Mutations at a β-sheet interface with a cell wall hydrolase from Herbiconiux daphne

The site considered here poses a mixed chemical problem. Helices on the target offer a greasy surface of isoleucine, leucine, tryptophan and tyrosine, but lysines, an asparagine and an aspartate lie around it. A binder has to cover the nonpolar part without leaving charged groups poorly matched at the edges. The target is a cell wall hydrolase from Herbiconiux daphne, and the sequence shown may be one domain of it. The binder is a minibinder of 93 residues that meets the target mainly through β-strands. Structures and changes in binding alike are computed, not measured in a laboratory.

Target sequence: MAYIYLLLSMALTIYDEAGGQGTQAMSFVADTVINRVHNPRFPNTVDGVIYQRGQFAWTSKYRHKSTEDLNHAKQIMIRRKERHQSPIIWIQAIDIASKSLAHDYTPKTHELYFSTKTIKAHSYSYKHHSKHKR

Starting binder sequence: MPKKLKVTVKIPKDKVKDDVIIVVSVIGKDGTKQYRAKVIELSELEDEVEVELEYQNGILDNIEKVEVEVYSLNFLGAKLSKLKGKAKYELLD

In silico complex, binder last:
Amino acid sequence: MAYIYLLLSMALTIYDEAGGQGTQAMSFVADTVINRVHNPRFPNTVDGVIYQRGQFAWTSKYRHKSTEDLNHAKQIMIRRKERHQSPIIWIQAIDIASKSLAHDYTPKTHELYFSTKTIKAHSYSYKHHSKHKR
Amino acid sequence: MPKKLKVTVKIPKDKVKDDVIIVVSVIGKDGTKQYRAKVIELSELEDEVEVELEYQNGILDNIEKVEVEVYSLNFLGAKLSKLKGKAKYELLD
């Protein structure tokens, strides 16, 4: 499989699930995908995890996984979010995707699942995730 | 032991209509591969661009091959085009 297809698939997943929530939340989504790849209860490839039926909402319209469909999905997501988001969010999604797809990447988190609540918990700075009492 | 690769890529700027994705793959002599990518915004694009990419686990000590691919999202993402260009690289500390 061509790397660019995999890169765009991961970046779109990150962008759709956590775009605009900060790079820690975006990395948490990427880590969850990678954790699934290494867990025997899930598909053992990144594209298998991303396109697993019912897992990532953006994939429901793009079952054929062509690069044309990925470009169209990117434009739809950007239009919905760009009203109040910098183009930097897409650049961040690509950067995080490229790092997470490295053969030797070690996830920082170990979750196999996420929700709006857990993404939001990662969306704040280290002060919201600190173990210190205030 | 070098952990960074500096890649210089010549891009035909007059043929680019959108942001550019530069993918740099390092293939080690043991068959392992590490991929890195950078996005260059159209507004910052020049005919020659320079990117620095960090690699892990000493792969840069045992390079078999470096591959550079350049992609552009022409016509606002109507298609992804692989651009033909020339690239060179050097190892950094």

In the starting design, binder residues I21, Y71 and L80 rest against target I4, while V23 and Y35 cover target Y3. Binder A37 meets L7, V39 lies against I91 and I94, and E41 also touches I91. L73 sits beside target N71, and N57, in a loop, hydrogen-bonds to D104. This design is the first current lead, and each variant is compared with the lead of its moment.

The first variant is Y71Q + L73M, two mutations in strand 5 of the binder. Y71 covers target I4, and L73 lies against target N71. The pair is predicted to bind much more weakly, so the starting design remains the lead. The model settles on no reliable pose, so new contacts cannot be read. A likely reason is that glutamine gives I4 less nonpolar surface than tyrosine does, though L73M may contribute.

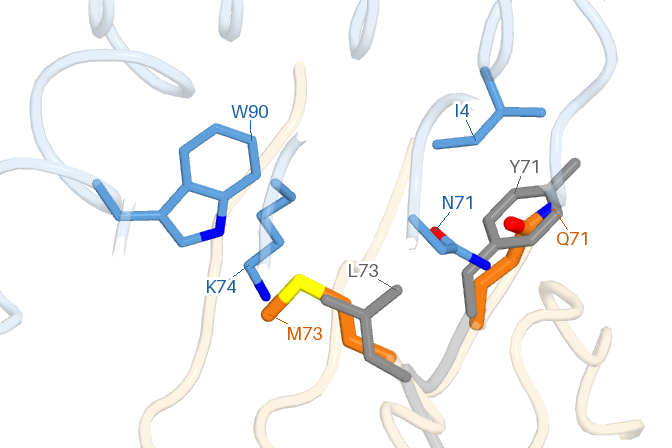
Y71Q + L73M laid onto the earlier design's pose, with the old side chains gray, the new ones orange and target residues I4, N71, K74 and W90 blue. These views use one predicted model apiece and draw its polar contacts as dashes; a bond that most other predictions lack is treated as absent in the text.

I21L + Y71R changes two neighbors of target I4, one in strand 2 and one in strand 5. Both original side chains pack against that isoleucine. The variant is expected to reduce affinity, and the lead is unchanged. Its pose is again too uncertain to give contacts. Arginine probably suits a nonpolar isoleucine poorly because it carries a charge, whereas leucine for isoleucine is a milder exchange.

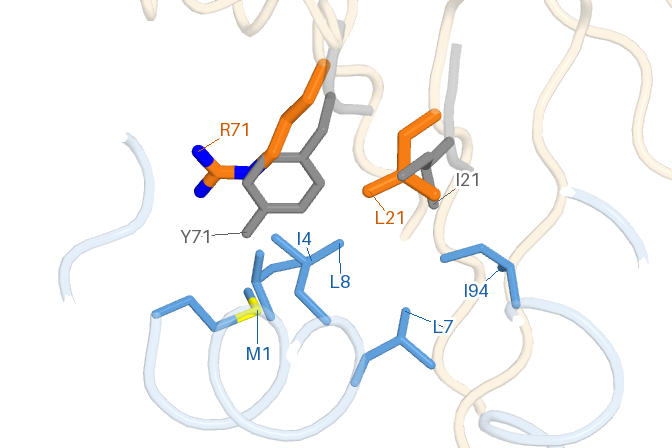
I21L + Y71R, shown with target residues M1, I4, L7, L8 and I94.

Y35M + A37S moves to strand 3, where Y35 covers target Y3 and A37 lies on L7. This variant is predicted to bind more weakly than the starting design, which is kept. No dependable arrangement emerges for either new side chain. Methionine is nonpolar but lacks an aromatic ring to set against Y3, which may matter here; the share due to serine is unknown.

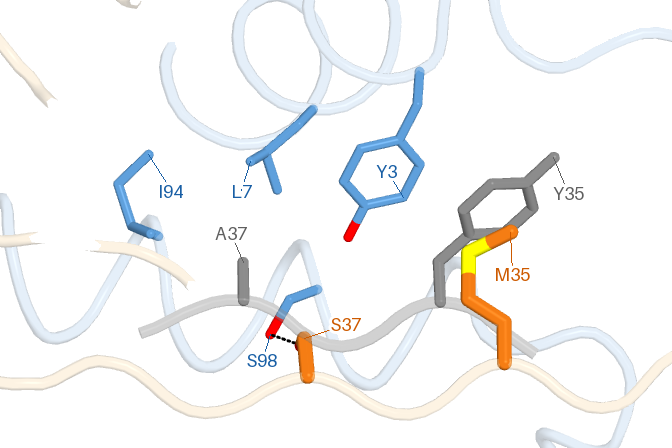
Y35M + A37S, shown with target residues Y3, L7, I94 and S98.

V23P + V39Q replaces two valines in the sheet. V23, in strand 2, packs on target Y3, and V39, in strand 3, fills in against I91 and I94. A large loss of affinity is expected, and the lead stays as it was. The predicted pose cannot be trusted in detail. Proline generally fits badly within a β-strand, and glutamine brings polarity to a nonpolar patch, so either mutation could be responsible.

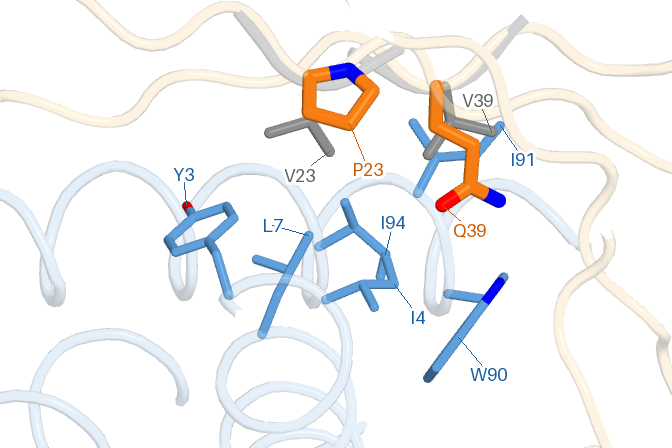
V23P + V39Q laid onto the earlier design's pose, with target residues Y3, I4, L7, W90, I91 and I94.

V23A + N57D combines a smaller side chain with a new charge. V23 covers target Y3, while N57 hydrogen-bonds to D104 from its loop. The variant is predicted to bind more weakly, and the starting design still leads. The contacts that replace these are unresolved. Aspartate at 57 would place a negative charge near the negative D104, a plausible source of repulsion, but alanine also offers Y3 less surface.

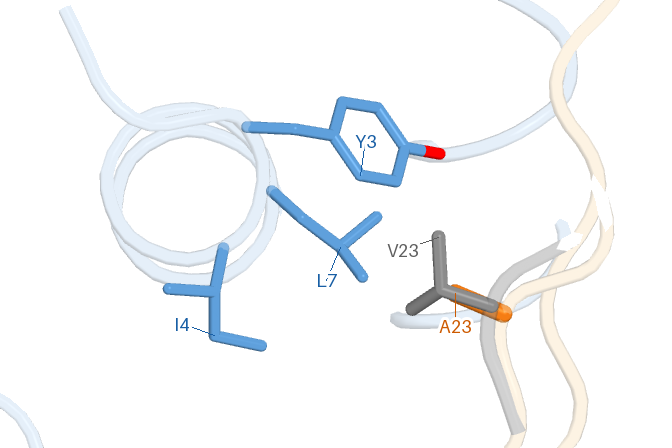
V23A, shown with target residues Y3, I4 and L7.

Y71E + L76M returns to strand 5 and the loop after it. Y71 rests on target I4, whereas L76 has no lasting contact with the target. The pair is expected to reduce affinity strongly and is not carried forward. The model offers no pose firm enough to interpret. A negatively charged glutamate is probably a poor partner for I4, although L76M is not tested separately.

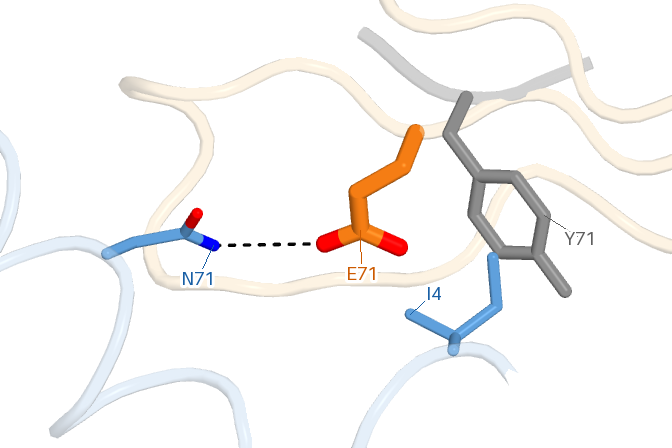
Y71E, shown with target residues I4 and N71.

I21V + Y71I keeps both positions nonpolar. In the lead, I21 and Y71 both pack on target I4. The variant is predicted to bind much more weakly, and the lead does not change. Once more the contacts cannot be assigned. Greasy character alone therefore does not appear to be enough: both replacements are smaller than the originals, and the lost bulk may leave I4 less well covered.

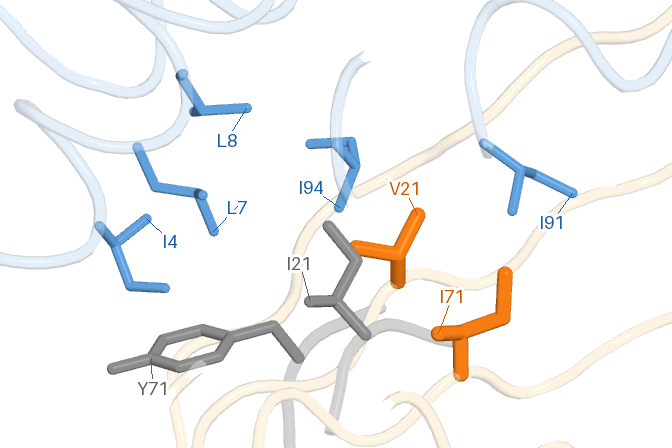
I21V + Y71I, shown with target residues I4, L7, L8, I91 and I94.

Y35H + F75Y exchanges one aromatic residue for another at each of two positions. Y35 covers target Y3, and F75, in a loop, makes no stable contact. This variant is predicted to bind more tightly and becomes the current lead, so both mutations are carried forward. H35 still packs on Y3, consistent with a role for an aromatic ring there, while Y75 remains without a steady partner. Binder D18 now hydrogen-bonds to target Q75, and the backbone of L73 to target N71, but I21 loses I4. The contacts do not show which mutation helps.

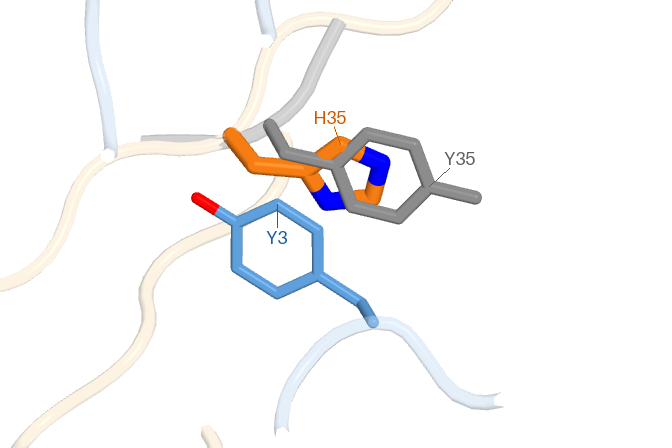
Y35H, shown with target residue Y3.

A37N + K79V is made on this new lead. A37 bonds through its backbone to target S98, and K79, in strand 6, has no lasting contact. The variant is expected to reduce affinity, so the lead is retained. N37 hydrogen-bonds to both Y3 and S98, and V79 only grazes target N71. The pose shifts, however, and the contacts of D18 with Q75, R36 with K99 and N57 with D104 disappear. The larger, polar asparagine may disturb a place that suits small alanine, though K79V could also contribute.

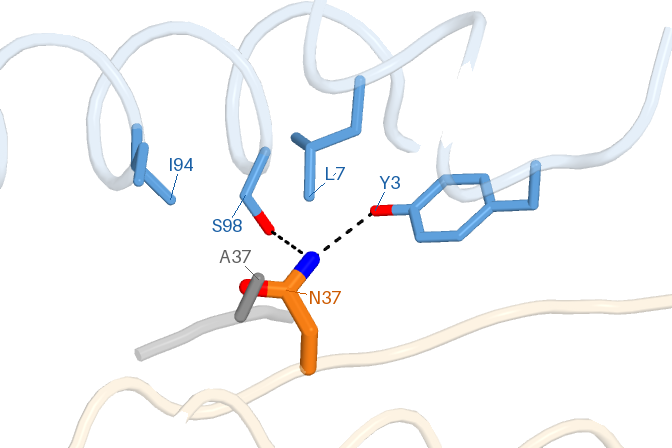
A37N, shown with target residues Y3, L7, I94 and S98.

A37L + N74I tests nonpolar bulk in strands 3 and 5. A37 again starts with its backbone bond to S98, while binder N74 lightly touches target N71. The variant is predicted to bind more weakly and is set aside. L37 packs on L7, I94 and S98, the backbone of I74 bonds to target K74, and L73 reaches W90 and I91. Yet the pose moves, and contacts made by D18, R36 and V39 are lost. Leucine's size may cost more than its added contacts return.

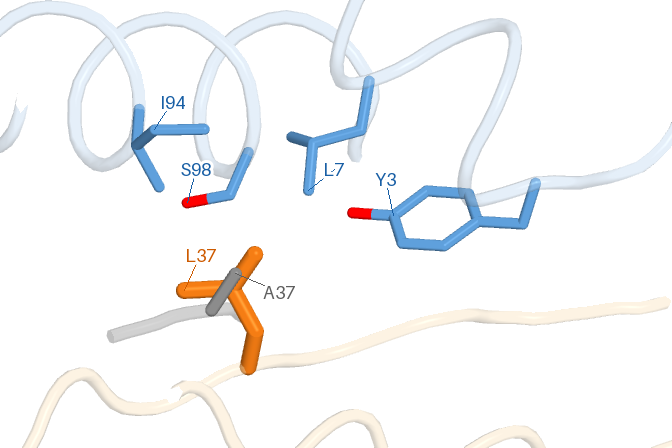
A37L, shown with target residues Y3, L7, I94 and S98.

D19M + L76K changes the charge at two positions. D19, in strand 2, forms a salt bridge with target K74, and L76 has no stable partner. The variant is predicted to bind much more tightly and becomes the current lead, with both mutations kept. M19 packs on W90 and I91, which its nonpolar side chain probably suits better than aspartate would. K76 bonds to target Q75 through its backbone, not its charged side chain. In the shifted pose R36 forms a salt bridge with D104 and Q56 also engages D104, while the earlier contacts of D18, R36 with K99, and N57 are lost. The gain cannot be divided between the two mutations.

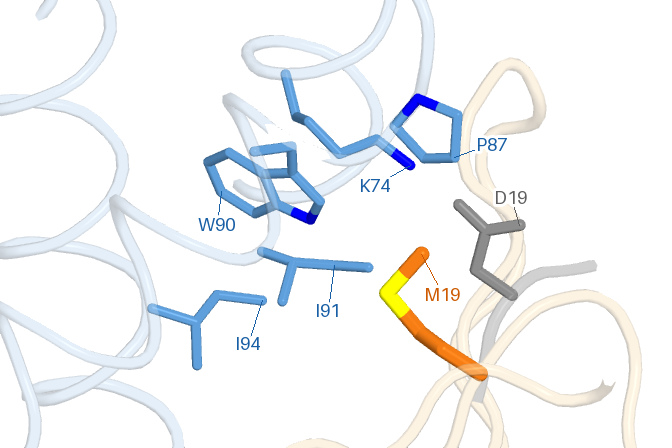
D19M, shown with target residues K74, P87, W90, I91 and I94.

R36F + A78V removes a charge from strand 3 and adds a little bulk to strand 6. R36 forms the salt bridge with D104, and A78 bonds through its backbone to target N71. Predicted affinity is essentially unchanged, and the current lead is kept. F36 only brushes S98, whereas V78 preserves the backbone bond. Q56 also loses D104, and binder N74 loses target K74. The contacts do not explain why such losses leave the prediction level; one mutation may offset the other.

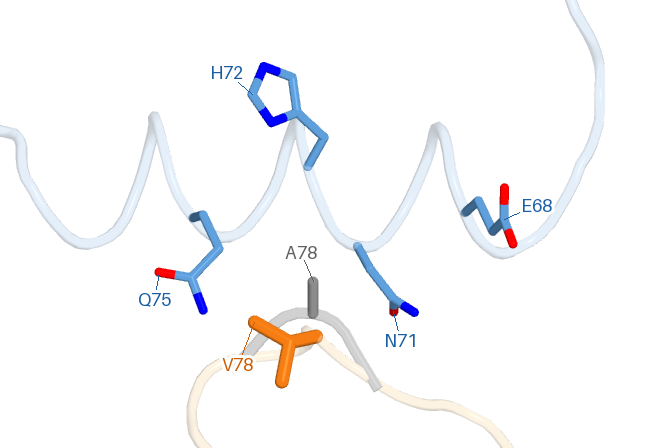
A78V, shown with target residues E68, N71, H72 and Q75.

V39I + K79F enlarges two side chains. V39 packs on I91 and I94, and the backbone of K79 bonds to target N71. The variant is expected to reduce affinity and does not replace the lead. I39 keeps both isoleucine contacts, but F79 merely skims K74. The salt bridge from R36 to D104, the hydrogen bond from Q56 to D104 and the packing of Y75 on I78 all vanish. The lost backbone bond at 79 may contribute, but the pair does not isolate it.

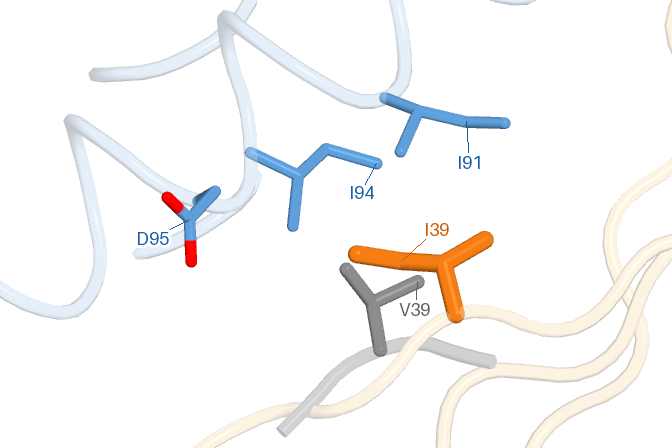
V39I, shown with target residues I91, I94 and D95.

H35M + E41T alters two positions in strand 3. H35 packs on target Y3, and E41 lies against I91. The variant is predicted to bind much more weakly, and the lead stands. M35 and T41 nonetheless keep the same partners, so the contact pattern does not account for so large a drop. The missing aromatic ring at 35 is one possible reason, and the loss of negative charge at 41 is another.

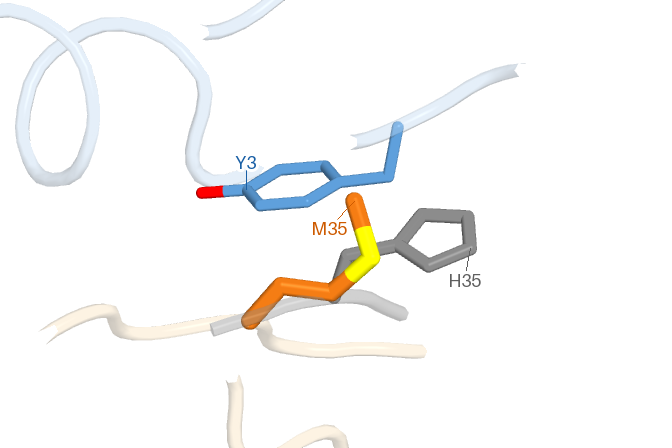
H35M, shown with target residue Y3.

V23L + Q56K pairs a larger nonpolar residue with a new positive charge. V23 packs on Y3, while Q56 both hydrogen-bonds to D104 and packs against it. The variant is expected to reduce affinity, leaving the lead in place. L23 still covers Y3 and K56 still lies on D104, but Q56's hydrogen bond is gone. M19 loses I91, R36 loses D104, and the side chain of Y75 loses its bond to the backbone of S86. Leucine's extra bulk may upset the fit around position 23, but lysine's effect is not separated.

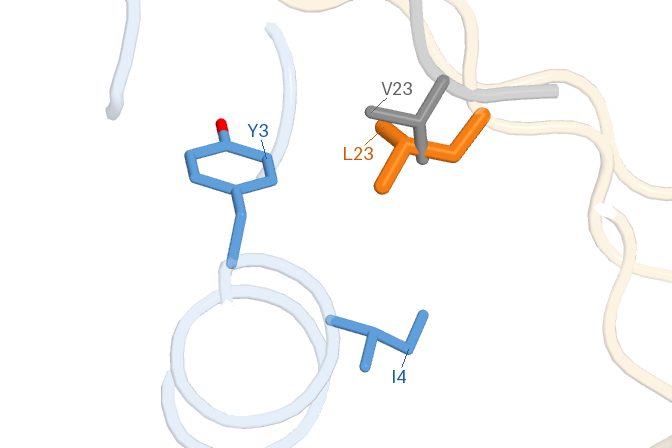
V23L, shown with target residues Y3 and I4.

M19L + L73F reworks the nonpolar contacts of strands 2 and 5. M19 packs on W90 and I91, and L73 on W90. The variant is predicted to bind more tightly and becomes the current lead, carrying both mutations. L19 keeps I91 but not W90, while F73 spreads over L8, M77, W90 and I94. Phenylalanine's large aromatic surface plausibly suits this greasy group. The pose shifts, A78 gains I78, and E41, N74 and Y75 each lose a contact. M19L is not tested alone, so its share is unknown.

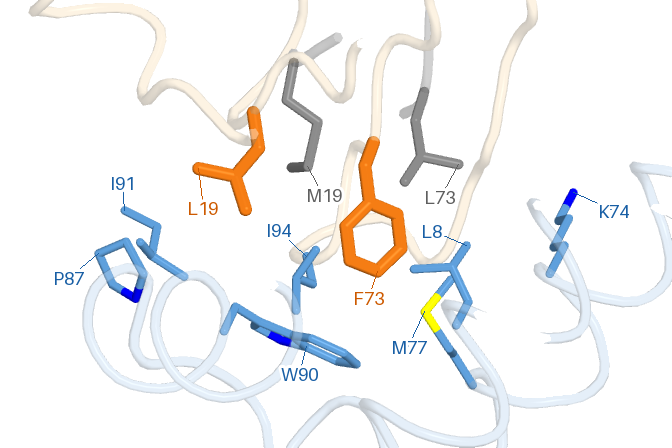
M19L + L73F, shown with target residues L8, K74, M77, P87, W90, I91 and I94.

R36V + E41Y replaces two charged residues in strand 3. R36 lightly touches Y3, S98 and A102, and E41 grazes P87 and I91. The variant is predicted to bind much more weakly, so the lead is retained. V36 keeps only a faint contact with S98, but Y41 packs on P87 and I91. Q34 also gains H103 and F73 gains K74, while A78 loses I78. The contacts do not explain the size of the loss; removing both charges may matter.

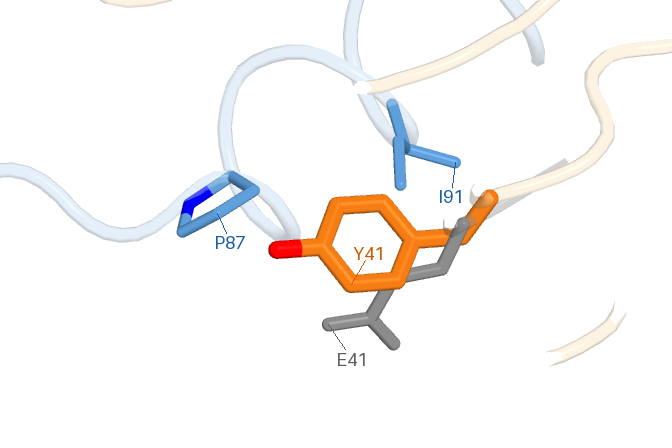
E41Y, shown with target residues P87 and I91.

The best design overall is therefore the M19L + L73F variant. It differs from the starting design by D19L, Y35H, L73F, F75Y and L76K, and is predicted to bind much more tightly than that design.

Final binder sequence: MPKKLKVTVKIPKDKVKDLVIIVVSVIGKDGTKQHRAKVIELSELEDEVEVELEYQNGILDNIEKVEVEVYSFNYKGAKLSKLKGKAKYELLD

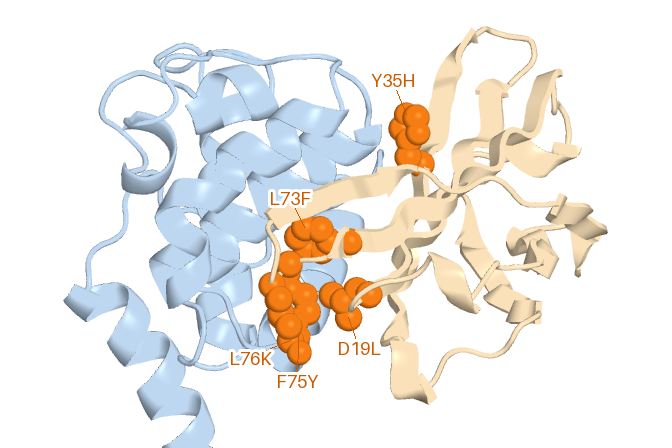
The whole final complex, with the target pale blue, the binder pale orange and the side chains that differ from the start shown as orange spheres.

For this target, the predictions favor a binder with a broad nonpolar face. Positions 21 and 71 cover I4, where isoleucine and tyrosine are retained; glutamine, arginine, glutamate and isoleucine at 71 all occur in weaker variants. Position 73 favors a large aromatic side chain over L8, M77, W90 and I94, and position 19 a nonpolar one beside I91. Valine remains the choice at 23, since proline, alanine and leucine all accompany losses. At 39, a nonpolar side chain keeps I91 and I94 covered, but isoleucine shows no benefit in its one pairing.

Position 35 appears to want an aromatic partner for Y3, with histidine in the best design and methionine in two weaker variants. Position 37 favors small alanine, whose backbone bonds to S98, over serine, asparagine or leucine. Near D104, the predictions favor neutral, polar Q56 and N57, and an added negative charge at 57 is best avoided. Replacing E41 also looks risky, although both attempts include a second mutation. Because every variant pairs two mutations, these preferences are inferences, and whether any of the designs binds in reality remains unknown.